# Editing a minibinder against hydrolase ydeN

The target was hydrolase ydeN from Pasteurellaceae.

Target sequence: MKQVYVVHGYTASANAHWFPYLAQQLQQTDIACYCLNMPDSMQPNPTEWLDYLKQHLQLTEQTVVVGHSLGCIATLNLLLNQQQPILSGIFVSGFNQTIPHLAELTPFIDIYQELLVKSGLSIKQLFNRTPCAIAAYDDHIVPHQYTDTLATSLQANYIRLQQGGHFLDREGWKEFPLVLQQIQTYFNNE

Starting binder sequence: MEDYDDYIDIGFPDGEELEIFALKNGEALLKLGDKEKRVPREKFEENLSSNMPPFEEIKKELLESQ

This is the structural model for those sequences.
């Protein structure tokens, strides 16, 4: 079964931003779309998020995961822990290193580093198709340089927009055709 | 420098970078290293993030057009 999981970020939910747009558009296709509600998104815990993802995601060769912000590193923690490759991932405004003004999220980075060592895997071994990273030059929450680093770690196709901010609904991002297009590209190429 | 409404760049795993400018003159300017190509802007709609051909196909076309 072709399936997409959407993992939101810090303080968000399954109904935030452009996530409902993806679910709505994919309803007309043979691709299932699951927008997740992560536990305690206002006080996120990396072990609790990891356990939740283990219970709710099917990691198959027909699985694509879309992460936003903190959801990106939470996704990587799942994949490194499970060591089950998926079709690919789309990582929007993600990071894999501590951001000083978001230091409370460092426990997700600490778990990531531990899992990298324990798994012995490089991140690119987690995907059957080249992953995609997306950022905007004007993101003031996760400066694009952090996503630059994540994209390098992923060996991703890395898309940077002139403007997009942090891709939030309050920034006008209630639709995201580029992400939808990337999802469809992953599933339309046998 | 030509006036543009929108800009996007794509970095590939091999280190190459594709740049796309939505120009006000009705063209899209595509750059990959020293290679350039101009196409009708309507191939990309006004917002580059809204309708984009697969980036590997754009890259391949630019490499063959020189």
């Amino acid at each position: 079964m072709k399936q997409v999981y959407v993992v939101h970020g810090y303080t968000a939910s399954a109904n935030a931003h452009w996530f409902p747009y993806l679910a709505q558009q994919l309803q007309q296709t043979d691709i299932a779309c699951y927008c997740l509600n992560m536990p305690d998104s206002m006080q996120p815990n990396p072990t609790e998020w990891l356990d939740y993802l283990k219970q709710h995601l099917q990691l198959t060769e027909q699985t694509v995961v879309v992460g936003h912000s903190l959801g990106c590193i939470a996704t990587l923690n799942l994949l490194l822990n499970q060591q089950q490759p998926i079709l690919s991932g789309i990582f929007v405004s993600g990071f894999n290193q501590t951001i000083p003004h978001l230091a409370e999220l460092t426990p997700f980075i600490d778990i990531y580093q531990e899992l990298l060592v324990k798994s012995g895997l490089s991140i690119k071994q987690l995907f059957n198709r080249t992953p995609c990273a997306i950022a905007a030059y004007d993101d003031h929450i996760v400066p694009h340089q952090y996503t630059d680093t994540l994209a390098t770690s992923l060996q991703a196709n890395y898309i940077r927009l002139q403007q997009g901010g942090h891709f939030l609904d309050r920034e006008g991002w209630k639709e995201f055709p580029l992400v939808l297009q990337q999802i469809q590209t992953y599933f339309n190429n046998e | 420098m030509e006036d543009y409404d929108d800009y996007i760049d794509i970095g590939f795993p091999d280190g190459e970078e594709l740049e796309i400018f939505a120009l006000k003159n009705g063209e899209a300017l595509l750059k990959l290293g020293d290679k350039e190509k101009r196409v009708p802007r309507e191939k990309f709609e006004e917002n580059l993030s809204s309708n984009m051909p697969p980036f590997e196909e754009i890259k391949k076309e630019l490499l063959e057009s020189q």

All structures and changes in binding were predicted, not measured.

## Trial 1: I10V+G11S

The predicted effect of I10V+G11S on binding was favorable, and this variant became the baseline. In the binder's first strand, V10 still lay against target I159, and S11 kept the backbone hydrogen bond to target Y158. Elsewhere, binder P13 and E56 gained contact with target N157 and binder P54 with target T185, while binder S49 lost its backbone bond to target L178. Replacing a flexible glycine may have steadied the strand, but neither edit was tested alone.

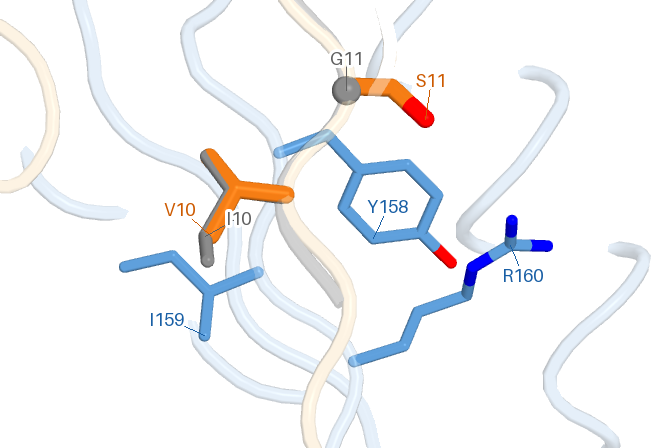
G11S and I10V near target Y158, I159 and R160, with old side chains gray, new ones orange and target residues blue. Each close-up shows one of several predicted models, with close polar atoms joined by dashes; only those that persist from model to model count as bonds in the text.

## Trial 2: K43R+P54T

Swapped into the baseline, K43R+P54T left predicted binding about the same and was not kept. Binder position 43, in the first helix, had no lasting target contact with either side chain. In the second helix, T54 only grazed target Q181 and T185, whereas proline had rested on T185, suggesting that this packing mattered little.

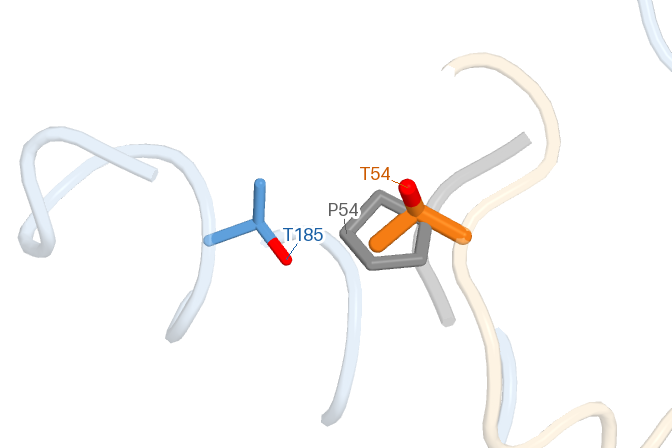
P54T near target T185.

## Trial 3: Y4S+Y7Q+S11I+P13H

The computed outcome of Y4S+Y7Q+S11I+P13H was a large loss of binding, so the baseline stood. Binder Y4 had been peripheral, but Y7 and S11 had paired with the target backbone, and the loop residue P13 had nestled against target Q155, A156 and N157. The variant could not be placed reliably, leaving the cause unresolved.

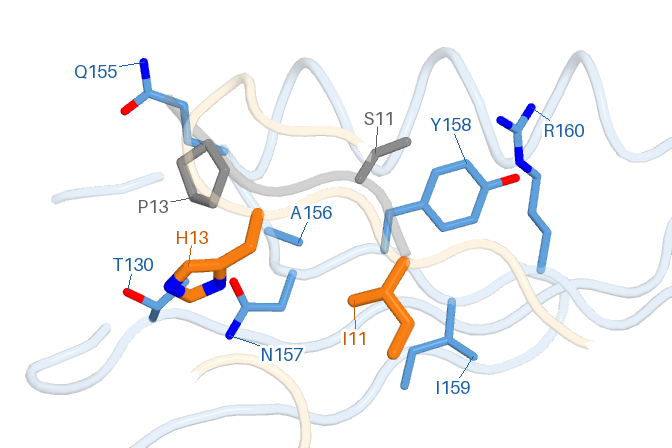
P13H and S11I, laid onto the earlier pose, near target Q155, A156, N157 and Y158.

## Trial 4: Y4T+D6Q+S11Y+F55W

Y4T+D6Q+S11Y+F55W had an unfavorable effect on predicted binding and was dropped. Binder positions 4 and 6 remained marginal, Y11 added packing against target R160, and W55 met target I159 and L178 as phenylalanine had. These contacts did not explain the loss.

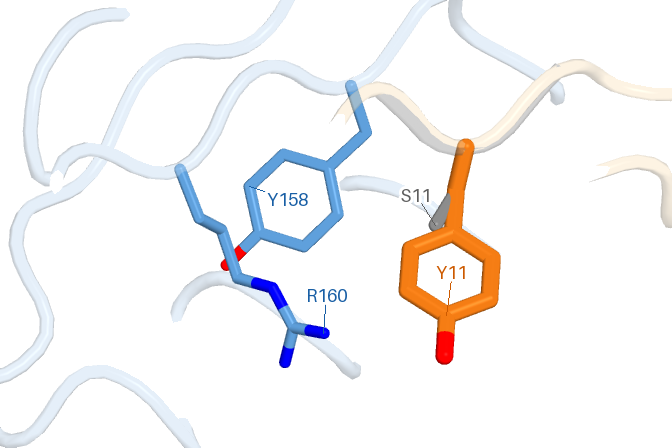
S11Y near target Y158 and R160.

## Trial 5: L48N+M52F

Introduced into the baseline, L48N+M52F did not appreciably alter modelled binding and was set aside. Binder position 48 gave up only faint contact with target L178 and Q181. Binder F52 preserved the hydrogen bond to target Q181, plausibly because a bond involving the backbone can survive a change of side chain.

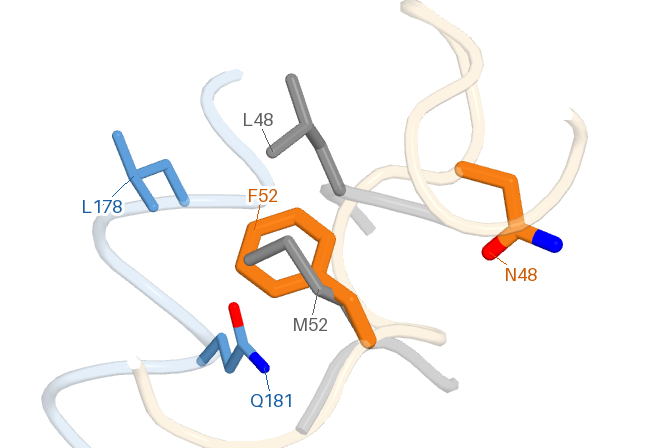
M52F and L48N near target L178 and Q181.

## Trial 6: F12W+N47L

The outcome of F12W+N47L was a predicted gain in binding, and both edits entered the baseline. Binder W12 lay against target N157 as phenylalanine had, while position 47 stayed off the interface. Binder M52 gained packing against target L178 and Q181, and binder P54 lost its packing with target T185. Better seating of the flexible, nonpolar methionine may have helped, though either edit could have caused it.

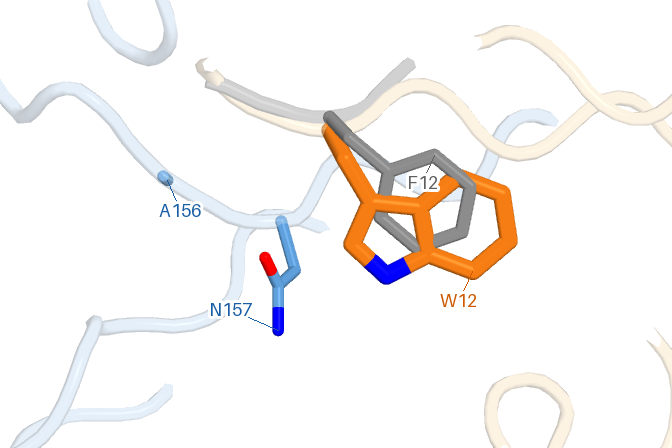
F12W near target A156 and N157.

## Trial 7: Y7M+S11I

The computed effect of Y7M+S11I on binding was essentially null, and the baseline was retained. Binder M7 still met target Y137 and Q162, losing a hydrogen bond to Q162 but keeping the backbone pairing. Binder I11 added packing against target Y158 to its backbone bond. Strand pairing seemed to matter more here than these side-chain differences.

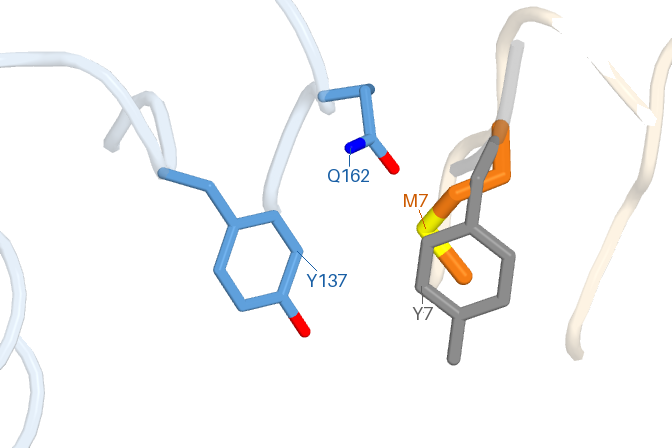
Y7M near target Y137 and Q162.

## Trial 8: V10I+M52Y+P54D+F55R

Swapped into the baseline, V10I+M52Y+P54D+F55R severely impaired predicted binding and was discarded. Binder I10 still touched target I159, but the second helix largely disengaged: Y52 only skimmed the target, and D54 and R55 made no stable contact. Binder F55 had covered target I159 and L178, nonpolar side chains that offer a charged arginine nothing in exchange for its surrounding water. That mismatch was a plausible contributor, though it was not isolated.

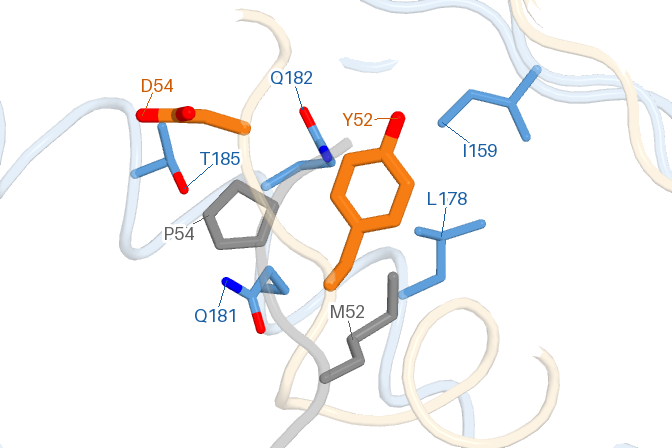
M52Y and P54D near target I159, L178, Q181, Q182 and T185.

## Trial 9: W12T+P54S

The modelled outcome of W12T+P54S was a loss of binding, and neither edit was kept. Binder W12 had rested on target N157, and binder P54 on target Q181. Their small, polar replacements only brushed those residues, so reduced packing at either site could have been responsible.

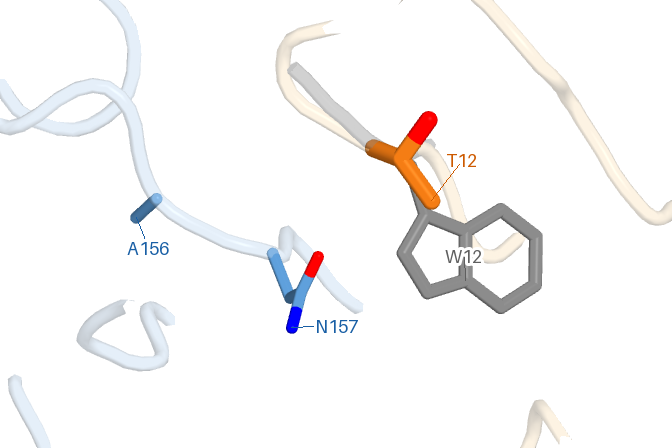
W12T near target A156 and N157.

## Trial 10: D5I+D9L+P13V+S49Q

The predicted effect of D5I+D9L+P13V+S49Q on binding was strongly unfavorable, and the baseline stayed. No dependable bound arrangement emerged. Binder D5 and S49 had hardly touched the target, whereas D9 had formed a salt bridge with target R160 and a hydrogen bond with target Y137. A leucine side chain could supply neither, although the simultaneous removal of binder P13 confounded that explanation.

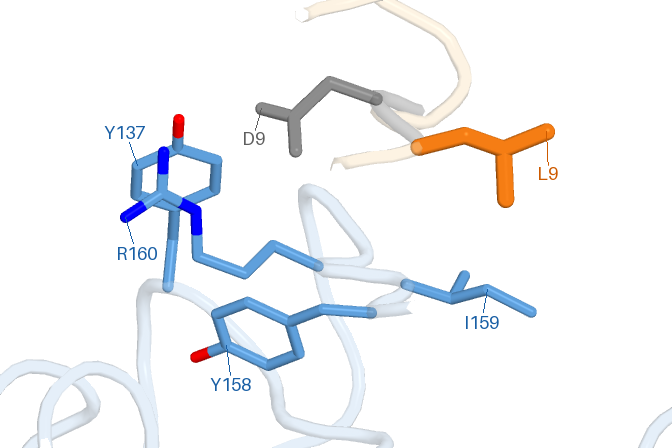
D9L near target Y137 and R160.

## Trial 11: D6K+I8W+W12N+P13V

Placed in the baseline, D6K+I8W+W12N+P13V sharply weakened computed binding and was rejected. Binder D6 had been marginal, but I8 had fitted against target L161, and binder W12 and P13 had both met target N157. Tryptophan may have crowded position 8, or the loop may have loosened without proline, but the variant's position was too uncertain to tell.

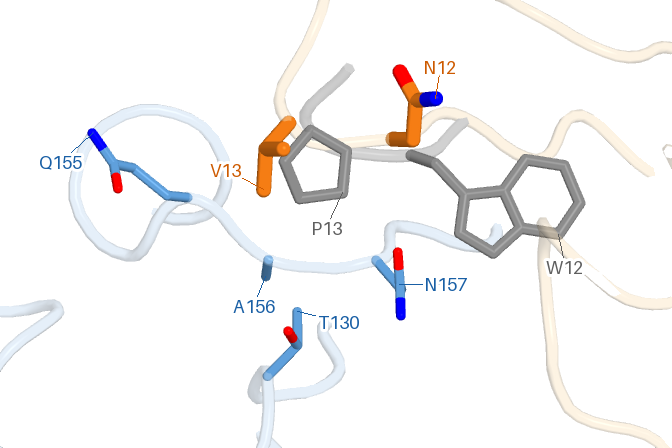
P13V and W12N near target T130, Q155, A156 and N157.

## Trial 12: D6P+D9E+P13K+M52Y

The outcome of D6P+D9E+P13K+M52Y was a large predicted loss of binding, with no credible placement, and the baseline held. Binder E9 kept the charge suited to target R160 but lengthened its reach. The other edits put proline into the first strand, removed it from the loop, and replaced the methionine lying against target L178 and Q181. Any of these could have contributed.

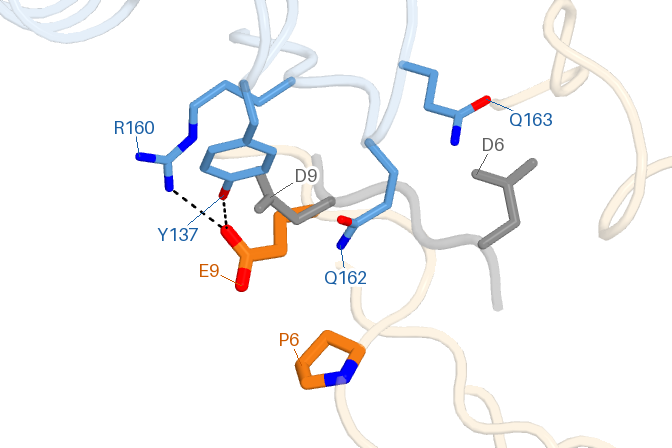
D9E and D6P near target Y137, R160, Q162 and Q163.

## Trial 13: D6E+I8E+L48Q+M52H

D6E+I8E+L48Q+M52H had a strongly unfavorable effect on modelled binding and was not adopted. Binder I8 and L48 had both leaned on target L161, and binder M52 on target L178 and Q181. Making these side chains polar or charged probably undermined hydrophobic packing, although there was no trustworthy complex to confirm it.

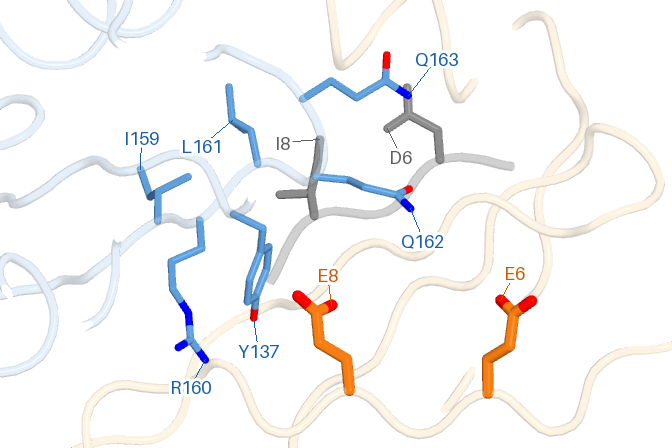
I8E and D6E, laid onto the earlier pose, near target I159, L161, Q162 and Q163.

## Trial 14: P13S+P54N

Swapped into the baseline, P13S+P54N impaired predicted binding and was dropped. Binder S13 made a backbone hydrogen bond to target N157 but lacked proline's packing against target T130, Q155, A156 and N157. Binder N54 merely grazed target T185, and binder M52 lost its packing against target L178 and Q181. The new bond apparently did not repay the lost surface contact.

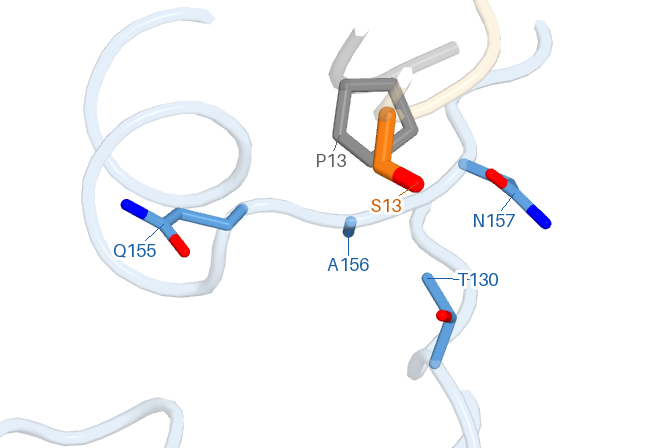
P13S near target T130, Q155, A156 and N157.

## Trial 15: S11L+L29I+P40S+M52Y

The computed outcome of S11L+L29I+P40S+M52Y was a loss of binding, leaving the baseline unchanged. Binder L11 kept the backbone bond to target Y158, and positions 29 and 40 remained off the interface. Binder Y52 touched target L178 but lost methionine's packing and hydrogen bond with target Q181. The rigid ring may have fitted less well, though effects of the other edits could not be excluded.

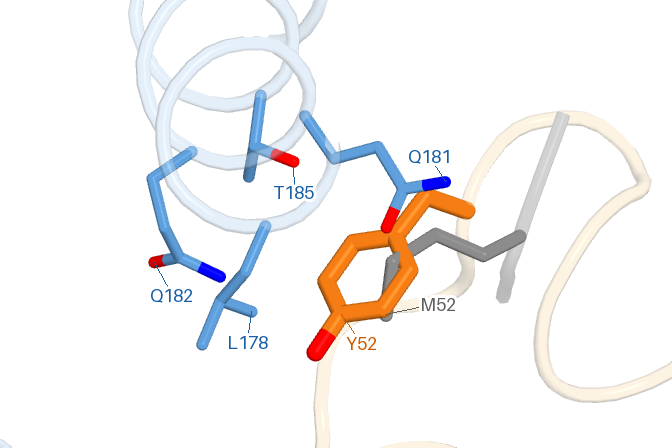
M52Y near target L178, Q181, Q182 and T185, with the old binder laid onto the new pose.

## Trial 16: I8P+L48Y

The predicted effect of I8P+L48Y on binding was highly unfavorable, and the pair was discarded. Both original binder residues had contacted target L161, and the variant found no convincing position. Proline lacks a backbone amide hydrogen and may have distorted the pairing strand, while the larger tyrosine may have crowded the same site.

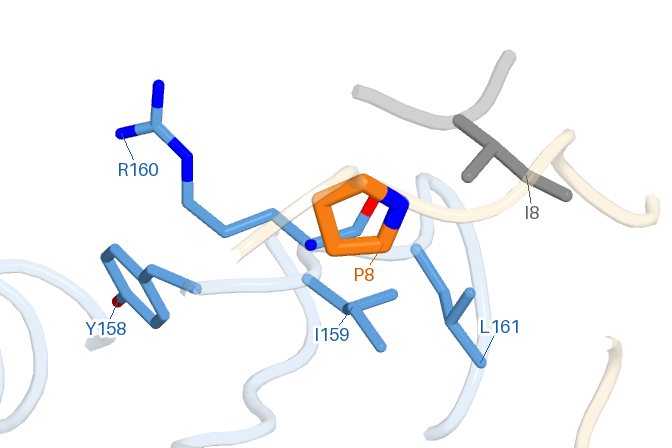
I8P, laid onto the earlier pose, near target I159, R160 and L161.

## Trial 17: Y7M+E17H+P53D+P54T

Introduced together, Y7M+E17H+P53D+P54T boosted predicted binding and joined the baseline. Binder M7 kept its pairing and packing with target Q162 but left target Y137, and binder H17, like glutamate, only brushed target R160. Binder D53 settled against target T185 as binder T54 lost contact. Nearby, binder N51 gained packing with target Q181 and a hydrogen bond to T185, and binder M52 reached target N157.

This rearrangement may have outweighed the packing that binder V10, W12 and P13 lost with target I159, N157 and T130, respectively. No single edit could be credited.

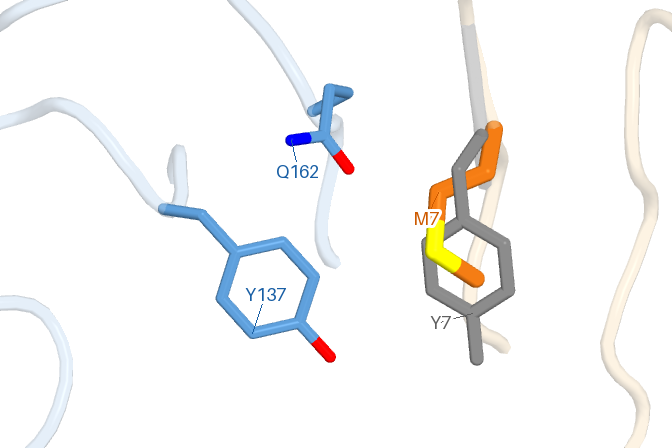
Y7M near target Y137 and Q162.

## The resulting design

The best design came from trial 17 and carried I10V+G11S, F12W+N47L and Y7M+E17H+P53D+P54T. It was predicted to bind far better than the start, with a confidently modelled interface.

Final binder sequence: MEDYDDMIDVSWPDGEHLEIFALKNGEALLKLGDKEKRVPREKFEELLSSNMDTFEEIKKELLESQ

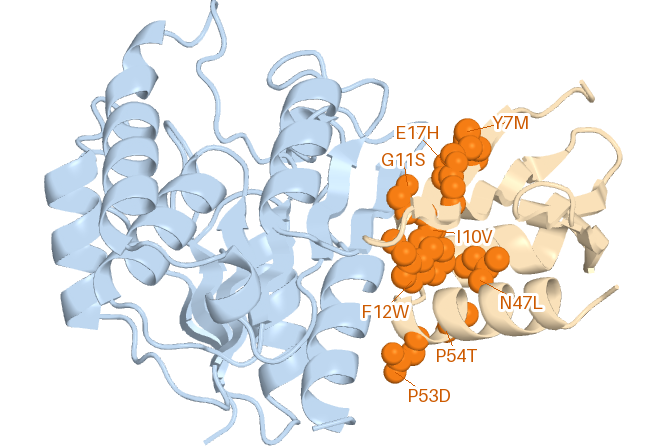
The whole final complex, with the target pale blue, the binder pale orange and side chains that differ from the start as orange spheres.

## What the predictions favored

The predictions favored a binder strand whose positions 7, 9 and 11 paired with the backbone of target Q162, R160 and Y158. Position 7 accepted tyrosine or methionine, and position 11 serine or isoleucine. Aspartate at 9 complemented target R160 and Y137, isoleucine at 8 covered target L161, and proline at 13 fitted against target Q155, A156 and N157. Every variant that replaced binder I8, D9 or P13 fared worse, although always alongside other edits.

Beside that strand, the favored design placed nonpolar binder M52 and F55 against target I159, with M52 also meeting target N157 and Q182. Polar binder N51 and D53 engaged the target helix around T185, while proline at binder position 54 was dispensable.

The changes to avoid, as inferred from combined edits, were charge, bulk or proline at binder position 8, any replacement of D9 or P13, small polar residues at 12, tyrosine or histidine at 52, and arginine or perhaps tryptophan at 55.